Nanobody substitutions against ribosomal protein uL29

The target is uL29, a protein of the large ribosomal subunit, from an unclassified Candidatus Micrarchaeota archaeon. The site spans its N-terminal loop, the helices that follow and part of a later helix.

Target sequence: MAIIRLSELKQMSDEAMQAKLAELETEIGREKGLIESTSKPANSGKCREMKKVRARIKTLLGQRGVKA

Starting nanobody: QVQLQESGGGLVQPGGSLRLSCAASGSIDRIYDMGWYRQAPGKQREPVAISGYRGSTYYAEPVKGRFTISRDNAQNKVYLQMNSLKPEDTAVYYCWLTPASSIFSSWGQGTQVTVSS

In silico complex, binder last:
Amino acid sequence: MAIIRLSELKQMSDEAMQAKLAELETEIGREKGLIESTSKPANSGKCREMKKVRARIKTLLGQRGVKA
Amino acid sequence: QVQLQESGGGLVQPGGSLRLSCAASGSIDRIYDMGWYRQAPGKQREPVAISGYRGSTYYAEPVKGRFTISRDNAQNKVYLQMNSLKPEDTAVYYCWLTPASSIFSSWGQGTQVTVSS
């Protein structure tokens, strides 16, 4: 498996993007909570990559104007 | 994890037809997109056809009118009917899936399609 690329995101349906966005927001929040509660270093580039994918999805949905 | 199993590739003459199948198994979210990419020797992997969960479809320009994607959501399968095949369609075809619950995409091992006279 590889982190989903922008070129792959562009091929996704609006429904799948919206669902992926919701899941990412949940997972990002869980990672923030874990870091704060354990005082451990951030668990990495995973959280950064999740934030990148989230941002790309928001941009693509905005370009589609929720008219999909 | 999602596992993808492709079938249906092979050697065919120009003008011929093939039907590719891909079965997805494992822990799959209810909402996901599936489809097919291909990679010819020396080229980047490119999208061929994508089926959205609610029935939207995408086709790359070179295959429009010749290829038809379909899916069976009850069995988590996707199919690619390839008609009027041309030598330029020769490539390894990869099944692709991305579930809503993941920042990853899953890829099959690939199935060779060769169109040669």

All structures and binding effects here come from computation, not experiment. Numbering runs sequentially along each chain, without an antibody scheme. Residues belong to the nanobody unless marked as the target's. Each candidate is built on and compared with the reference, the best design so far, initially the starting nanobody.

1. What do I31P, Y53R and S106G do, one in each binding loop (CDR)? Prediction: binding is reduced. I31 only grazes target A19, Y53 target S13 and E15, and S106 target M1. The candidate has no reliable pose, and these marginal contacts do not explain the decline. The starting design stays.

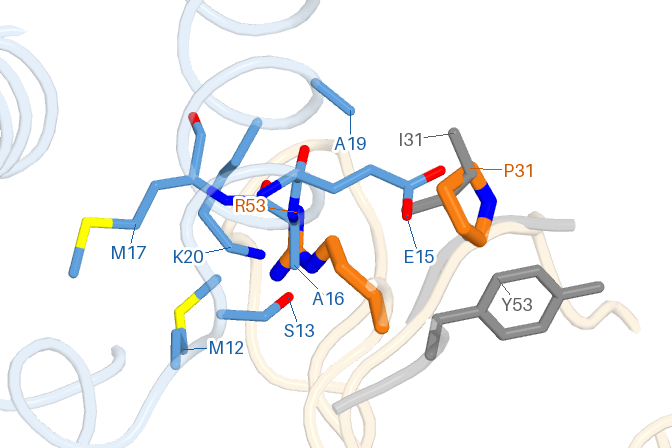
Y53R and I31P overlaid on the earlier pose near target S13, E15 and A19, with old side chains gray, new ones orange and target residues blue. The close-ups each come from a single predicted structure, whose polar contacts are dashed; some don't hold up in repeat predictions, and the text doesn't count them.

2. How does Y53R fare with T98V in CDR3? Prediction: binding is improved. R53 just brushes target E15. V98 keeps threonine's packing against target I4 and M12 but loses its hydrogen bond to target K20; a wholly nonpolar side chain may suit these hydrophobic neighbours. Y32 gains packing on target A16 and A19, and W96 on target M12, while A100 stops packing on target A19. Both substitutions enter the reference, with neither's contribution isolated.

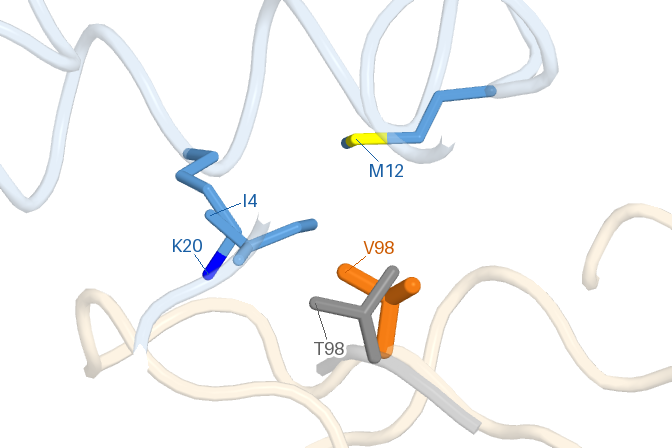
T98V beside target I4, M12 and K20.

3. What follows from T57I in CDR2 with V98H and I103V in CDR3? Prediction: affinity falls sharply. T57 has no lasting target contact, V98 lies against target I4 and M12, and I103 against target E49, M50 and V53. No dependable pose emerges. A bulkier, polar histidine may fit the hydrophobic patch poorly, though any of the three could contribute. The reference stands.

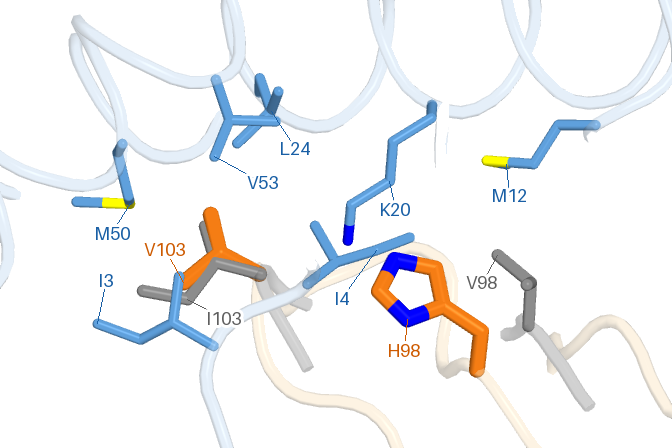
I103V and V98H among target I4, M12, M50 and V53.

4. Suppose D33P in CDR1 joins A100S and F104Y in CDR3? Prediction: the candidate ranks far lower and is dropped. D33 hydrogen-bonds to target S13, including its backbone; A100's backbone bonds to target K20; and F104 covers target M1, A2 and I3. The new pose is uncertain, but proline's side chain cannot reproduce aspartate's bonds, a plausible cost.

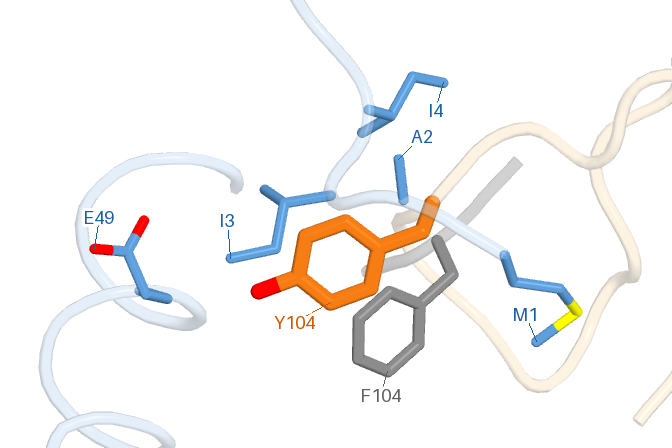
F104Y overlaid on the earlier pose by target M1, A2 and I3.

5. What about D33S with I50Y in CDR2? Prediction: binding is much weaker, and neither is kept. The candidate cannot be placed reliably. Serine may be too short for D33's bonds to target S13, and tyrosine may crowd target Q11, where I50 packs.

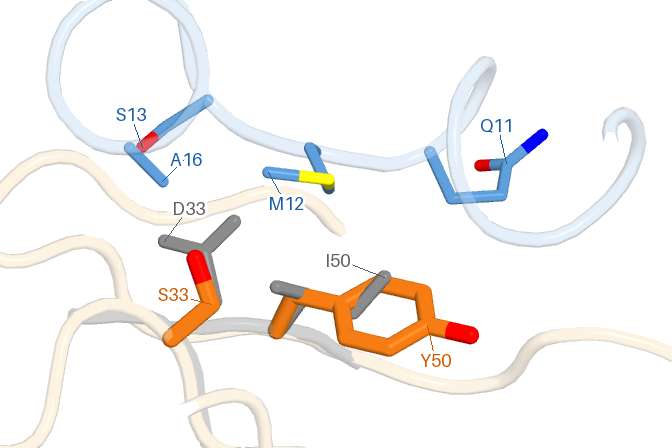
D33S and I50Y overlaid on the earlier pose near target Q11 and S13.

6. How do Y32L in CDR1 and A100D and S105W in CDR3 combine? Prediction: they are very harmful, so the reference stays. Y32 rests on target E15, A16 and A19, and A100's backbone bonds to target K20. S105 pairs backbones with target A2, packs on target I4 and hydrogen-bonds to target E8. No trustworthy pose results; tryptophan may overfill serine's space.

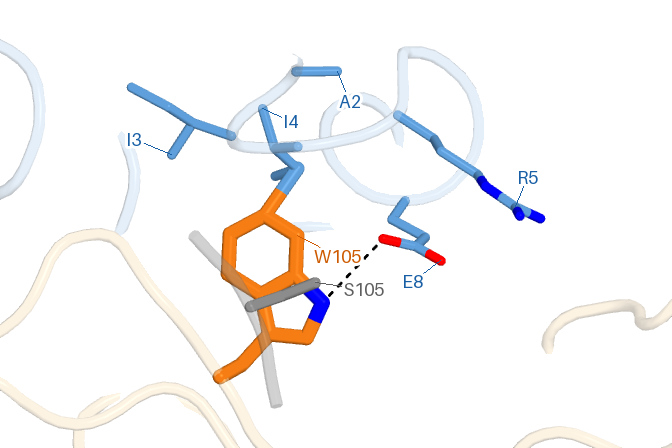
S105W near target A2, I4 and E8.

7. What happens with R53F, S105R and S106R? Prediction: affinity drops steeply, and all are discarded. R53 and S106 only skim target E15 and M1 respectively, making S105 the likeliest source of trouble. Arginine could in principle pair with target E8 but may be too long here. The pose is too uncertain to tell.

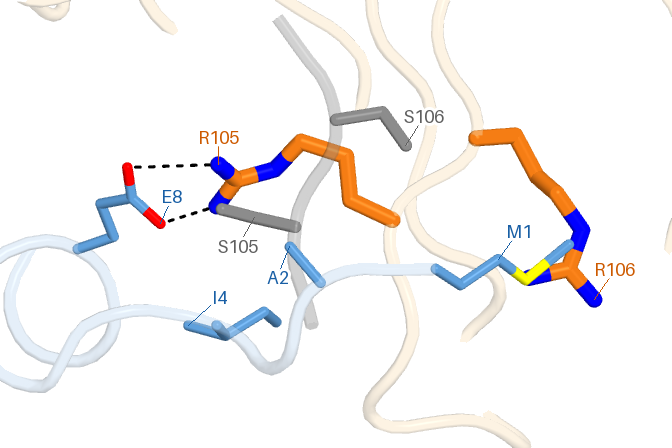
S105R and S106R near target M1, A2, I4 and E8.

8. Where do two asparagines, D33N and S105N, leave the design? Prediction: it ranks far lower, and the reference holds. Asparagine can hydrogen-bond, yet no convincing pose forms. It lacks D33's charge opposite target S13 and is larger than S105 beside target E8, so polarity alone may not suffice.

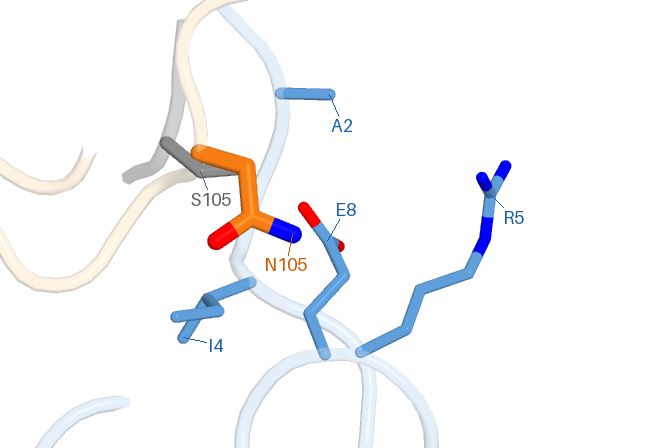
S105N overlaid on the earlier pose by target A2, I4 and E8.

9. What is the effect of I50L, S102P and F104L? Prediction: binding is greatly reduced, and none carries forward. The leucines alter side chains that pack on target Q11 and on target M1, A2 and I3, respectively. Proline may distort the CDR3 backbone where S102 bonds to target K20, although no reliable pose confirms this.

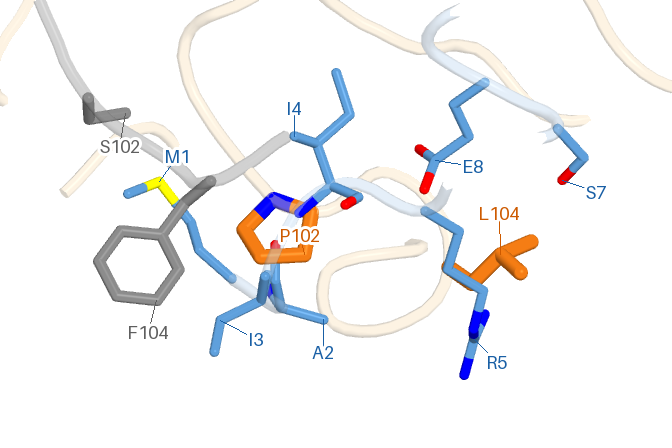
F104L and S102P overlaid on the earlier pose near target M1, A2, I3 and I4.

10. How does D33E perform with S101G in CDR3? Prediction: the candidate binds far more weakly and is set aside. S101 makes only glancing contact with target K20 and E23, whereas D33 bonds to target S13. The pose is unresolved, but glutamate's extra carbon may push the same charge out of position.

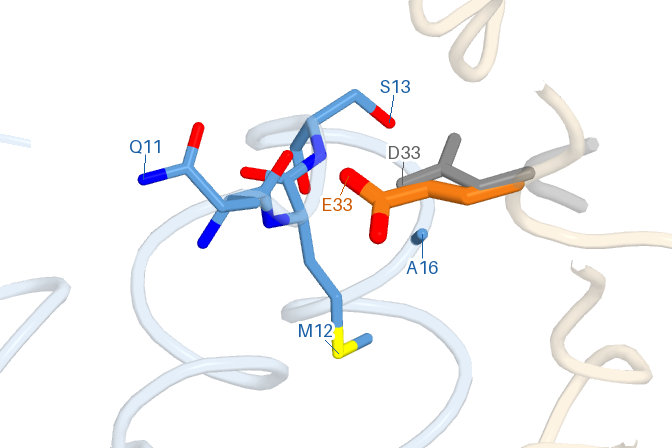
D33E overlaid on the earlier pose by target M12, S13 and A16.

11. What do P99A, S101G and F104Y do together in CDR3? Prediction: affinity rises. A99 retains the backbone bond to target K20, and Y104 the packing on target M1, A2 and I3. G101 gains a backbone bond to target E23, while A100 loses its bond to target K20. A more flexible loop may settle better along this helix. All three join the reference. Since S101G and F104Y are tolerated here, the D33 substitutions become stronger suspects in candidates 4 and 10.

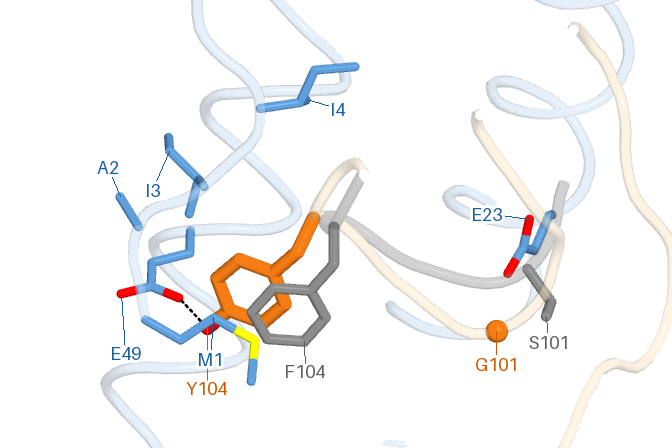
F104Y and S101G with target M1, A2, I3 and E23.

12. What comes of two aspartates, Y32D and Y104D? Prediction: binding is severely reduced, leaving the reference in place. Y32 now packs on target A16, A19 and K20 and hydrogen-bonds to target E23, while Y104 covers the target's N-terminus. No credible pose remains. Aspartate at 32 would offer less packing surface and might repel target E23.

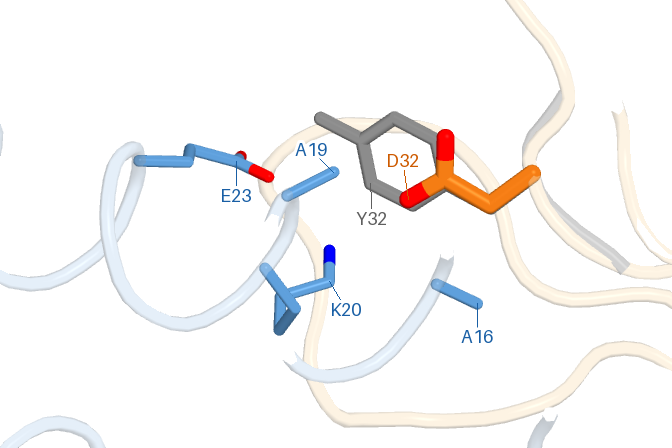
Y32D overlaid on the earlier pose near target A16, A19, K20 and E23.

13. And V98D with Y104F? Prediction: the pair is strongly harmful and is not retained. No firm pose is found. Y104F restores a residue that packed on target M1, A2 and I3 in earlier references, so suspicion falls on V98D, which would put a charge against hydrophobic target I4 and M12.

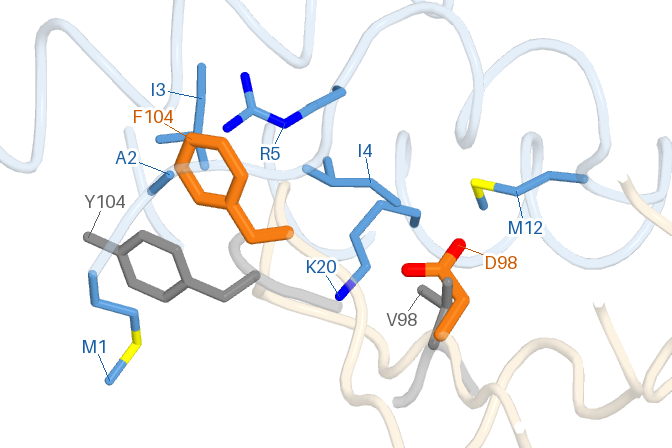
Y104F and V98D overlaid on the earlier pose near target M1, I3, I4 and M12.

14. How do G52E in CDR2, G101I and S105D affect binding? Prediction: it weakens greatly, and the reference stays. G52 sits at the fringe of target S13, G101's backbone bonds to target E23, and S105 bonds to target E8. The new pose is unreliable. Replacing glycines could crowd or strain the loops, and D105 could repel target E8.

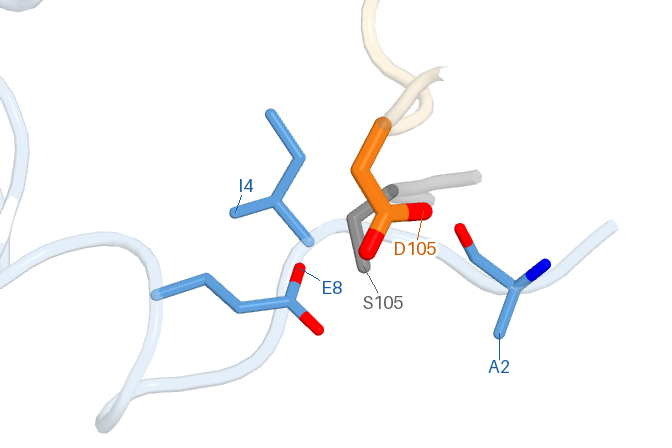
S105D beside target A2, I4 and E8.

15. What results from G52L with I103T? Prediction: the candidate ranks much lower and is dropped. I103 nestles among target I3, E49, M50 and V53, and threonine would bring a hydroxyl into this largely nonpolar pocket. Leucine might also crowd target S13. Without a dependable pose, neither explanation can be singled out.

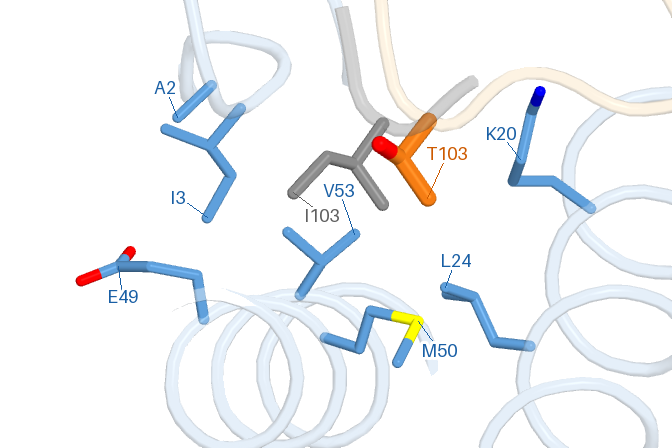
I103T among target I3, E49, M50 and V53.

16. What about Y32L, R54N in CDR2 and I103K? Prediction: affinity falls, and none is adopted. L32 still packs on target A16 and A19 but loses tyrosine's contacts with target K20 and E23. N54 trades a salt bridge to target E15 for a hydrogen bond. K103 gives up the pocket packing and backbone pairing with target I4, and lies near the like-charged target K46. Each change plausibly costs something.

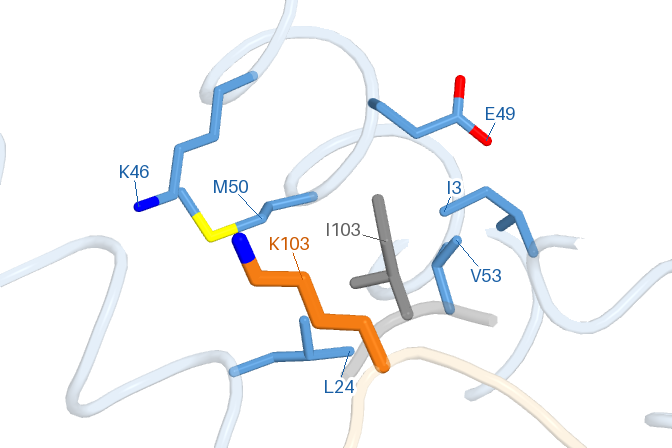
I103K near target I3, K46, M50 and V53.

17. How does the design respond to R54Y, I103V and Y104S? Prediction: it binds more tightly, and all three enter the reference. V103 preserves isoleucine's pocket contacts and backbone pairing with target I4, pointing to V98H or T57I as the problem in candidate 3. S104 exchanges ring packing for a hydrogen bond to the backbone of target A2. Y54 loses the salt bridge and merely grazes target E15. The contacts alone do not clearly explain the gain.

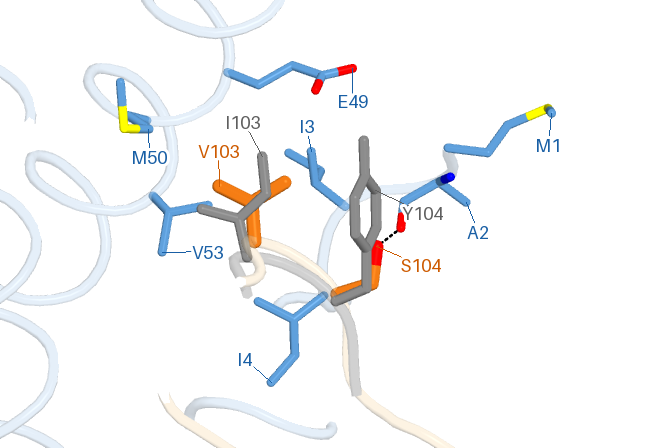
I103V and Y104S near target A2, I3, M50 and V53.

Candidate 17 is the best overall, carrying Y53R, R54Y, T98V, P99A, S101G, I103V and Y104S. It ranks far above the start in predicted binding, with moderate confidence in the modelled interface.

Final nanobody: QVQLQESGGGLVQPGGSLRLSCAASGSIDRIYDMGWYRQAPGKQREPVAISGRYGSTYYAEPVKGRFTISRDNAQNKVYLQMNSLKPEDTAVYYCWLVAAGSVSSSWGQGTQVTVSS

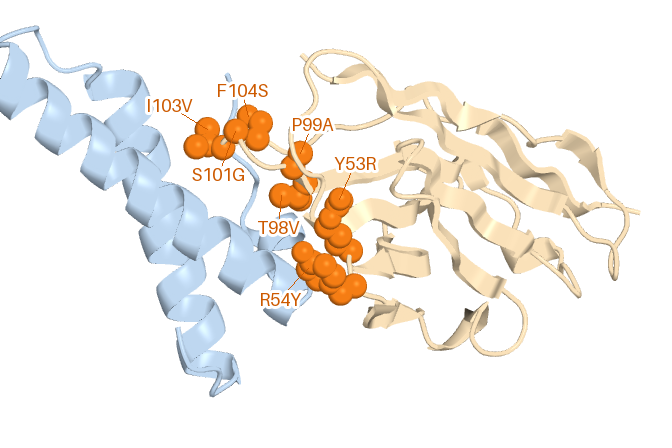
The final complex, with the target pale blue, the nanobody pale orange and side chains that differ from the start as orange spheres.

What does this target want? Because substitutions always come in groups, preferences at single positions are inferences. The predictions favor compact hydrophobic side chains in CDR3: valine at 98 against target M12, and valine or isoleucine at 103 among target I3, M50 and V53. Between them, a loop with A99, G101 and S102 offers backbone bonds to target K20 and E23. Position 104 accommodates either an aromatic ring or a serine bonding to target A2.

The predictions also favor keeping Y32 along the target helix from A16 to E23, D33 at target S13 and the small S105 at target E8. W96 and W107 meet target E8 too, and P47 and I50 pack on target Q11, though of these only I50 is ever varied.

The changes to avoid, on these predictions, are polar or charged replacements for the hydrophobic residues at 98 and 103, larger side chains at 52 or 105, and replacement of Y32 or D33, even by a close chemical relative in the case of D33.